Biochemist: The target is a DUF4174 domain-containing protein from Alphaproteobacteria, with this sequence: MLGLAAVVAGPVLAQKTAPQGWLLQEQVMSGINDLTLAWYAPGSGDVLAAFNCQKGYSDVVFTAYTDRPKAGTKAAKLALKNGMQHVVMEAISGDMHGRYSVGGITSFQSELVDLLKGPFTILVDGVEVGRFSTTTAQKEFDRIIAACPPRAARN

The starting binder is a 125-residue nanobody: QVQLVETGGGLVQAGGSLRLSCAASGRTISDYSIAWFRQAPGTEREFVALIRPDGSTLYADSVKGRFVISRDNDKNMAYLQMNSLKSEDTAIYYCGADKSEDLLSWRRGHDIDYWGQGTQVTVSS

Co-folded model of the target and the binder:
Amino acid sequence: MLGLAAVVAGPVLAQKTAPQGWLLQEQVMSGINDLTLAWYAPGSGDVLAAFNCQKGYSDVVFTAYTDRPKAGTKAAKLALKNGMQHVVMEAISGDMHGRYSVGGITSFQSELVDLLKGPFTILVDGVEVGRFSTTTAQKEFDRIIAACPPRAARN
Amino acid sequence: QVQLVETGGGLVQAGGSLRLSCAASGRTISDYSIAWFRQAPGTEREFVALIRPDGSTLYADSVKGRFVISRDNDKNMAYLQMNSLKSEDTAIYYCGADKSEDLLSWRRGHDIDYWGQGTQVTVSS
């Protein structure tokens, strides 16, 4: 389990069921309201994808957790895609508790917000690593999007 | 034990340039990622740029195209070249060093092995 559940206080075992699906966690860290919206895999409870931002700031960290590529190369590109939108980020990748993490920085600009209204695919260097849907978590996505608006464009 | 010291801050007019340095002592940091953060008065700390041991980089959208992070492992140094400076770039700039490759850990900051004490950058209009 990634440390996301541990940040909420109390052990995961205090709940009778493992977390699954999209869960939004908010907490104050050093005076900053930190929001993390993470997908917990049914069964294992592993986090496979997460959006993180700090309320009032536009930078959104998106992270995917996947199996290490057989070639052992570090990822260069991270993308979210559906039939219409394709949001691409430069990637930072590496080992995280025996899992391969691939992270990037983006913002909740209109392209990403539109993409998050429905199903999407995560790609690492063009290879699909997961498919997700927001239909069971629309309120949670609305909350984090509203908390971290993109920087306004100058005229 | 590593100490990080930022230098190169100062007063500069908008449109100008500065180069910040992050000098490490105590041990070699060649296998660490190095990042720059900044904090303006009355705001929270903001990610600026990160460079990994292999030289790959990541930038915040607000500085992309204007700032360049680099490192010189032989000198145990990292640098932030800041061009086309704006008044909103005014802040205390901090460098950090950590072996973590997880960007979320860097964003949160409290799990990072080493931080410098910061250098002031002031951009006048």

How does it sit on the target?

Structural biologist: None of these binders has been made or tested, so every structure and outcome is a prediction. Numbering runs sequentially along each chain, without an antibody scheme.

The nanobody lies against the target's strands. Its CDR2 loop covers target Ile92 and Ile105, while CDR3 sets leucines against target Val61 and Asn52, flanked by charged residues that form hydrogen bonds and salt bridges. Framework residues Glu44 and Phe47 also touch the target.

Biochemist: In CDR3, Asp102 hydrogen-bonds to target Tyr65 and rests against Met96. Does swapping aspartate 102 to asparagine reduce the predicted affinity?

Structural biologist: Yes, it reduces it sharply, and the binder has no reliable placement. Asparagine is nearly the same size, so the negative charge or the pair of acceptor oxygens probably matters. The starting design stays.

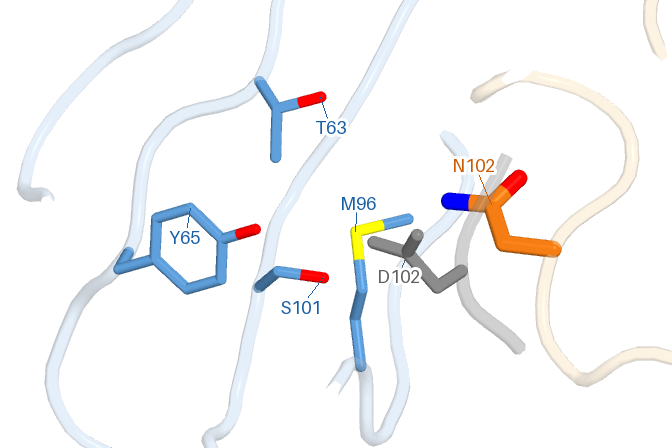
Aspartate 102 to asparagine near target Tyr65 and Met96, with the old side chain gray, the new one orange and target residues blue. In every panel, a dashed line is a polar contact in that particular model; a bond that most other predictions lack is treated as absent in the text.

Biochemist: Its neighbor Leu103 lies on target Val61, Gly103, Gly104 and Ile105. What is the expected outcome of leucine 103 to isoleucine?

Structural biologist: Probably improved binding, making this the best design so far. Ile103 keeps the valine and both glycines, and trades target Ile105 for Ile92. Binder Leu104 also gains target Val61, while binder Leu58 loses Glu90. Glycines leave a strand's surface shallow, and branching nearer the backbone may fit it better.

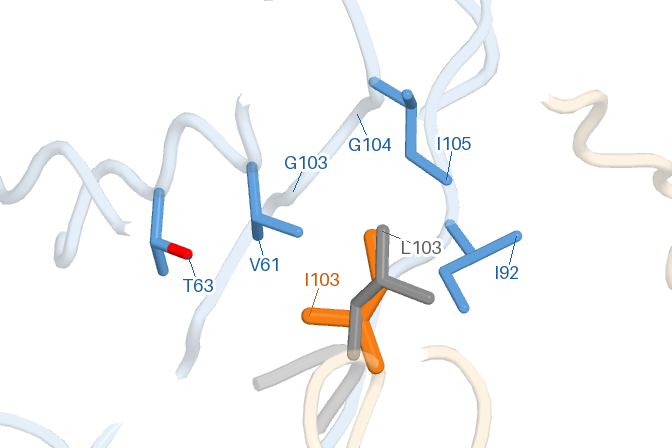
Leucine 103 to isoleucine, with target Val61, Ile92, Gly103, Gly104 and Ile105.

Biochemist: The next variant returns isoleucine 103 to leucine on that patch and changes serine 105 to glycine, where the serine only grazes target Leu2. Does that compromise binding relative to the best design so far?

Structural biologist: Yes, predicted binding suffers badly, and no dependable pose emerges. The variant differs from the start only by Gly105, which suggests the glycine adds harm, perhaps by loosening CDR3. Neither swap is kept.

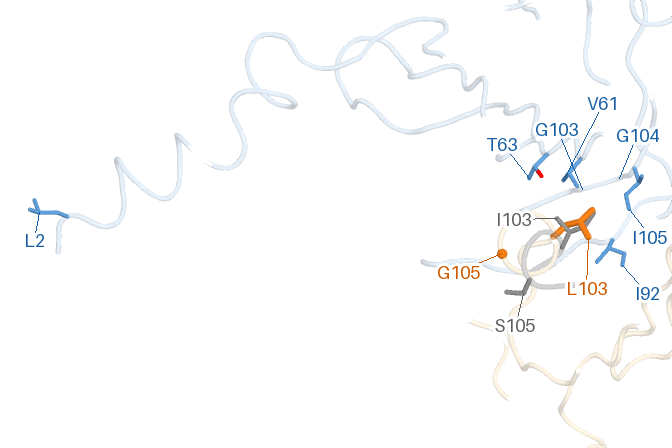
Isoleucine 103 to leucine and serine 105 to glycine, with target Leu2, Val61 and Ile92.

Biochemist: In CDR2, Arg52 touches target Ile92 and hydrogen-bonds to the Ser93 backbone, close to the similarly positive Lys74. Binder Thr57 just brushes Ile92. Do arginine 52 to lysine and threonine 57 to alanine leave binding intact?

Structural biologist: Yes, essentially untouched in the prediction, and the pair is not carried forward. Lys52 reproduces the arginine's contacts, including the like charge near Lys74, and Ala57 skims target Glu90. That similarity probably explains the tie, although binder Ile103 loses target Gly104 and binder Arg108 loses Met29.

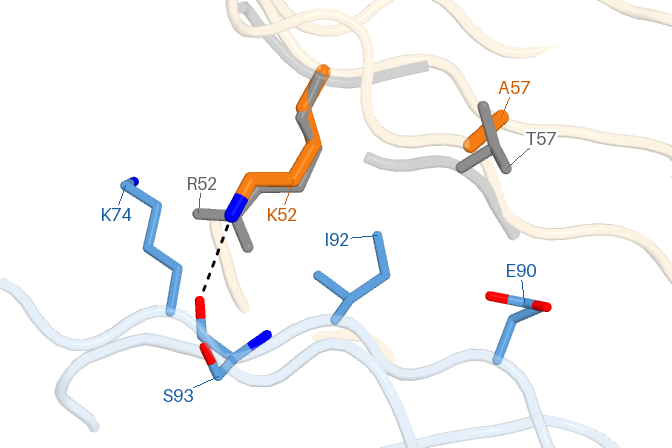
Arginine 52 to lysine and threonine 57 to alanine, with target Lys74, Glu90, Ile92 and Ser93.

Biochemist: Tyr59, also in CDR2, hardly reaches target Ile105. Does tyrosine 59 to phenylalanine reduce affinity?

Structural biologist: No, computed affinity stays about as it is. Phe59 makes the same marginal contact, so the hydroxyl seems to contribute little. The design keeps its tyrosine.

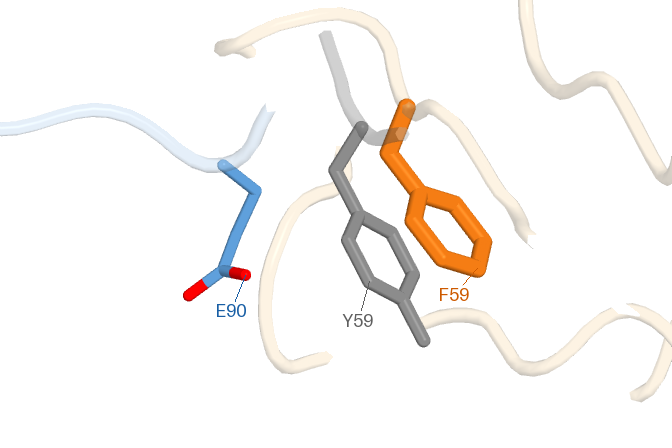
Tyrosine 59 to phenylalanine, with target Glu90.

Biochemist: Back in CDR3, Leu104 sits against target Gly3, Asn52 and Val61. What should we expect from leucine 104 to lysine?

Structural biologist: Probably much weaker binding, with no trustworthy pose, so leucine stays. Lysine likely brings a charge into a partly buried spot where nothing compensates for the water it must shed.

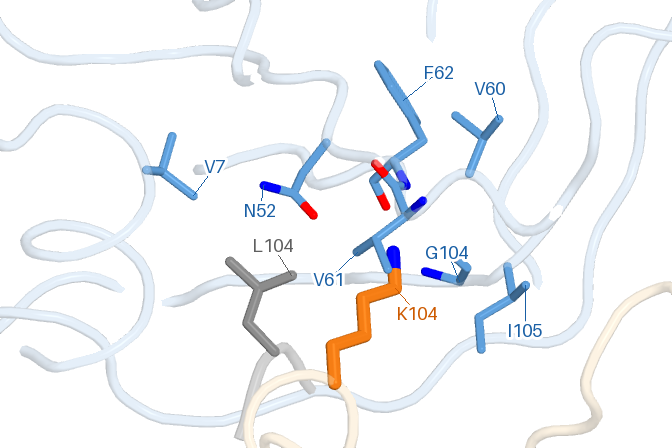
Leucine 104 to lysine, laid onto the earlier design's pose, with target Asn52, Val61 and Ile105.

Biochemist: Binder Thr57 lightly touches target Ile92, while Glu101 in CDR3 lies on target Gly94 and hydrogen-bonds to the Asp95 backbone. Do threonine 57 to proline and glutamate 101 to serine compromise binding?

Structural biologist: Yes, the predicted loss is large, and both are dropped. Neither new residue holds a steady contact, and framework Asp61 loses target Thr106. Serine may be too short to reach the strand, or proline may distort CDR2; this variant cannot separate the two.

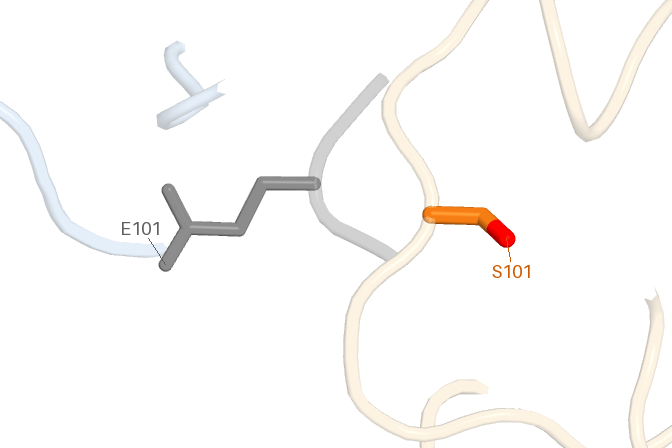
Glutamate 101 to serine, with the old binder laid onto the new pose and no target residue close enough to draw.

Biochemist: Does leucine 104 to methionine, at the position touching target Gly3, Asn52 and Val61, leave binding intact?

Structural biologist: No, it impairs predicted binding, though less than lysine does. Met104 still meets Asn52 and Val61 but loses Gly3. Both replacements are unbranched and flexible, so the site may prefer the compact shape of leucine, which stays.

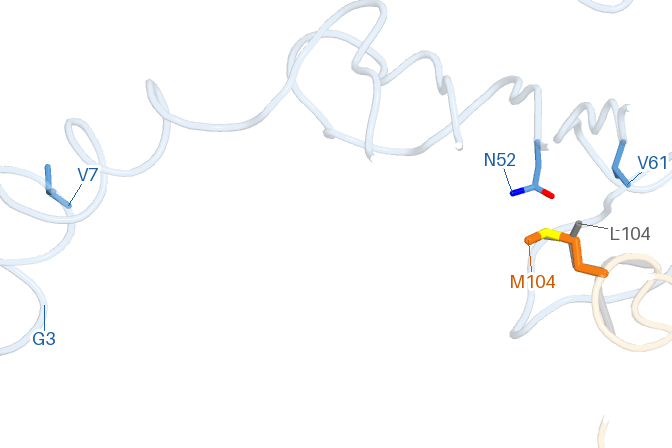
Leucine 104 to methionine, with target Gly3, Val7, Asn52 and Val61.

Biochemist: Arg107 in CDR3 hydrogen-bonds to target Asn52 and the Asp59 backbone, and lies along Gln54 and Val61. Does arginine 107 to aspartate reduce affinity?

Structural biologist: Yes, modelled affinity falls steeply, and the binder cannot be placed with confidence. Arginine donates hydrogen bonds at the end of a long arm. Aspartate is short, cannot donate them and may be repelled by target Asp59. Arginine is retained.

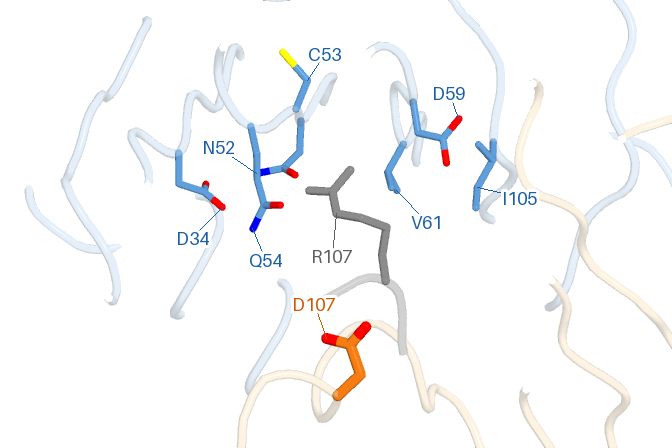
Arginine 107 to aspartate, laid onto the earlier design's pose, with target Asn52, Gln54, Asp59 and Val61.

Biochemist: Leu58 in CDR2 covers target Ile92, Gly104 and Ile105, and binder Ile103 covers Val61, Ile92, Gly103 and Gly104. What is the expected outcome of leucine 58 to isoleucine with isoleucine 103 to phenylalanine?

Structural biologist: Probably greatly diminished binding, so neither is kept. Ile58 holds only Ile92, while Phe103 keeps that position's contacts and adds Ile105. Binder Glu101 gains a salt bridge to target Lys74 and binder Arg108 a hydrogen bond to Thr36, but framework Asp61 and Lys64 lose their hold on target residues 105 to 107. The ring may prop the surfaces apart, or Ile58 may fit poorly.

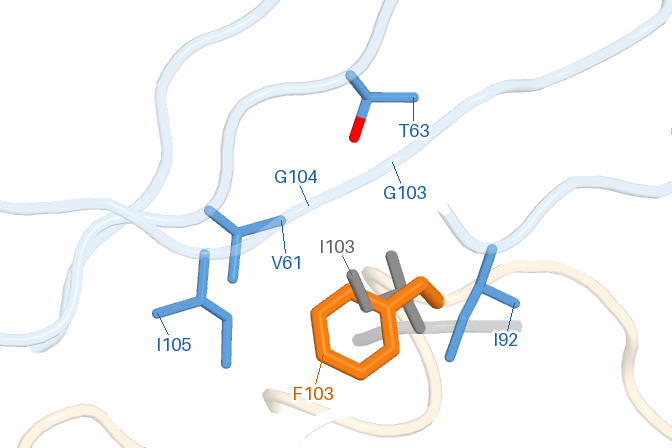
Isoleucine 103 to phenylalanine, with target Val61, Ile92, Gly103, Gly104 and Ile105.

Biochemist: In the best design so far, Asp102 rests on target Met96, and Leu104 on target Gly3, Asn52 and Val61. Do aspartate 102 to serine and leucine 104 to phenylalanine compromise binding?

Structural biologist: Yes, severely in the prediction, with no credible pose, and both are discarded. Each position has already proved sensitive alone, so the lost charge, the added bulk or both could be responsible.

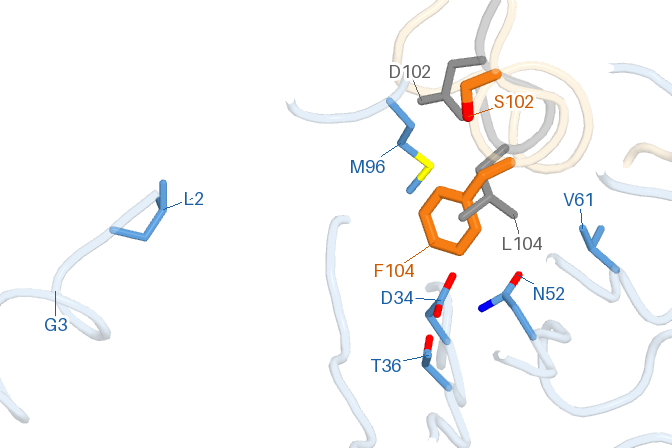
Aspartate 102 to serine and leucine 104 to phenylalanine, with target Asn52, Val61 and Met96.

Biochemist: Does leucine 58 to serine, at the CDR2 contact with target Ile92, Gly104 and Ile105, leave binding intact?

Structural biologist: No, it is predicted to impair binding greatly, leaving the placement uncertain. A small polar side chain presumably cannot cover those two isoleucines. Leucine stays.

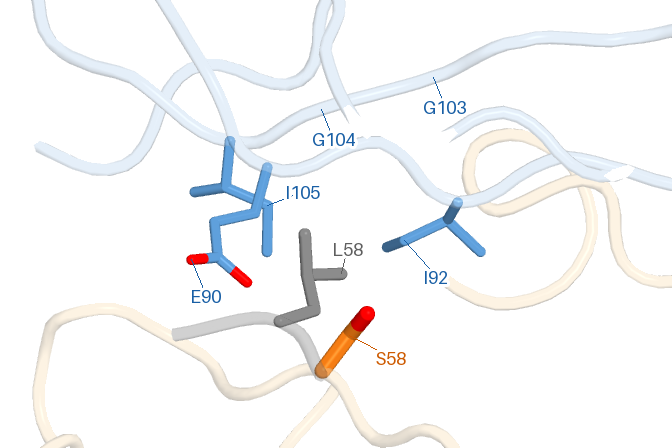
Leucine 58 to serine, with target Glu90, Ile92, Gly104 and Ile105.

Biochemist: Arg108 in CDR3 forms a salt bridge with target Asp34 and leans on Met29. Does arginine 108 to valine reduce affinity?

Structural biologist: Yes, computed affinity drops a long way, so arginine remains. The pose shifts, with Val108 touching target Tyr57 and making a backbone hydrogen bond to Gln54. Framework Glu44 and Glu46 gain contacts with target Arg151, while binder Asp61 loses Asp59 and Thr106. The bridge to Asp34 probably helps anchor the loop.

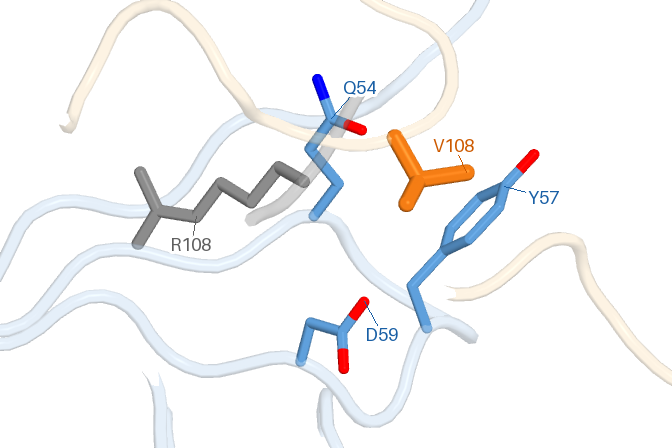
Arginine 108 to valine, with the old binder laid onto the new pose beside target Gln54, Tyr57 and Asp59.

Biochemist: Binder Arg52 still contacts target Ile92 and Ser93 near Lys74, and binder Ser105 grazes target Leu2. What is expected from arginine 52 to leucine with serine 105 to arginine?

Structural biologist: Probably much improved binding, and this becomes the best design so far. Leu52 keeps Ile92 and gives up both the Ser93 hydrogen bond and the charge near Lys74. Arg105 has no steady target contact. The pose shifts: binder Ser56 gains Ile92 and Glu44 gains Met29, while Phe47 leaves Ile105. Binder Arg38 moves away from the like-charged target Arg151, but Glu46 loses its salt bridge there, and Asp61 nears the like-charged target Asp59.

Relief of repulsion from Lys74 is plausible, and fits the tie when lysine keeps the charge. Still, neither swap appears alone, and the contacts don't explain any role for Arg105.

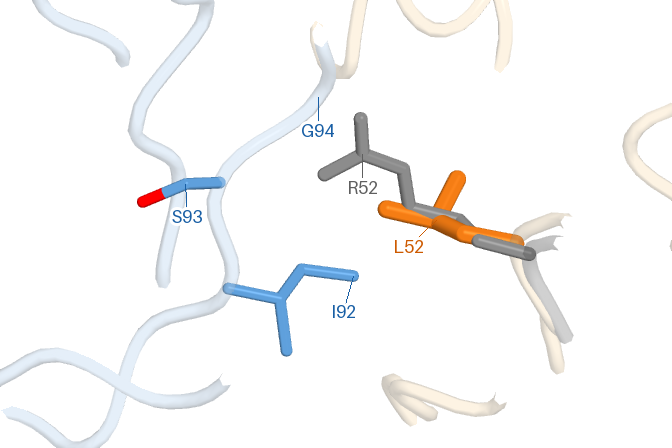
Arginine 52 to leucine, with the old binder laid onto the new pose beside target Ile92, Ser93 and Gly94.

Biochemist: In this pose, Ile103 touches target Ile92, Ser101 and Gly103, with a backbone hydrogen bond to Ser101. His110 in CDR3 hydrogen-bonds to target Gln27 and touches Met29. Do isoleucine 103 to valine and histidine 110 to phenylalanine compromise binding?

Structural biologist: No, they are a predicted improvement, and both are kept. Val103 retains Ile92 and Gly103 but loses Ser101. Phe110 gives up the Gln27 bond and spreads over target Met29, Ile32 and Asp34. Binder Arg107 gains Gln54, and Glu44 moves from Met29 to Gly31. The nonpolar ring may suit the methionine and isoleucine, while valine preserves branching near the backbone, though their contributions cannot be separated.

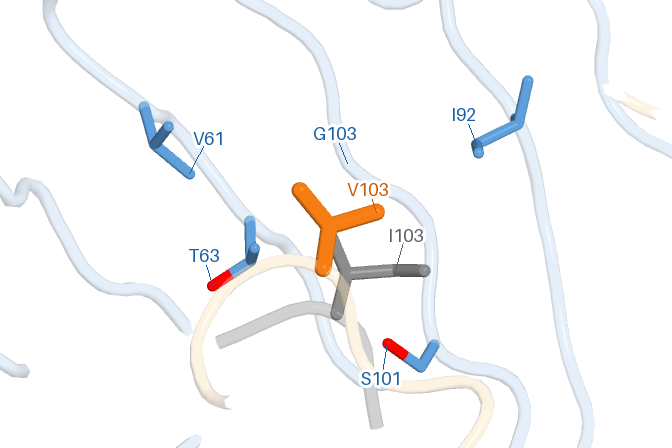
Isoleucine 103 to valine, with target Val61, Ile92, Ser101 and Gly103.

Biochemist: Which design is best overall?

Structural biologist: That one, with this sequence: QVQLVETGGGLVQAGGSLRLSCAASGRTISDYSIAWFRQAPGTEREFVALILPDGSTLYADSVKGRFVISRDNDKNMAYLQMNSLKSEDTAIYYCGADKSEDVLRWRRGFDIDYWGQGTQVTVSS

Relative to the start, it carries arginine 52 to leucine, leucine 103 to valine, serine 105 to arginine and histidine 110 to phenylalanine. Its predicted binding is far better, and its interface is modelled with confidence.

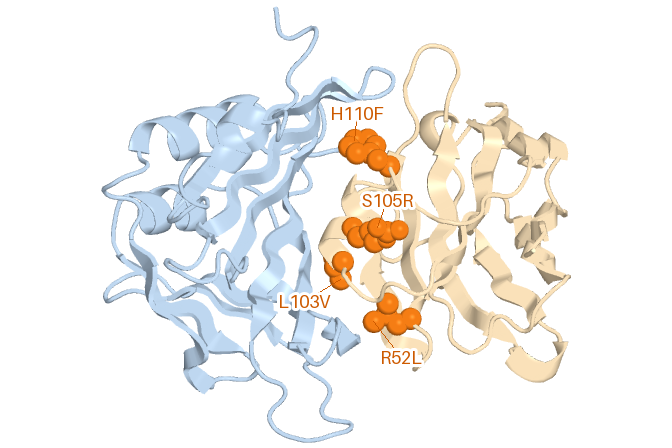
The whole final complex, target pale blue and binder pale orange, with side chains that differ from the start as orange spheres.

Biochemist: So what does this target want from a binder?

Structural biologist: The predictions favor compact nonpolar side chains across its strands: Leu58 over target Ile92 and Ile105, isoleucine or valine at 103 over target Gly103, and Leu104 against target Asn52. Around these they favor charged anchors, with Asp102 bonding to target Tyr65 and Ser101, Arg107 to Asn52 and the Asp59 backbone, and Arg108 to Asp34. On the evidence of paired swaps, they also favor leucine at 52, on target Ile92, and phenylalanine at 110, on target Met29 and Ile32.

They disfavor removing those anchors, putting serine at 58, or putting a charged or flexible chain at 104. Glycine at 105, proline at 57, serine at 101 and phenylalanine at 103 or 104 are also suspect, though each comes with another swap. Mild changes at the rim positions 57 and 59 appear tolerated but bring no predicted gain.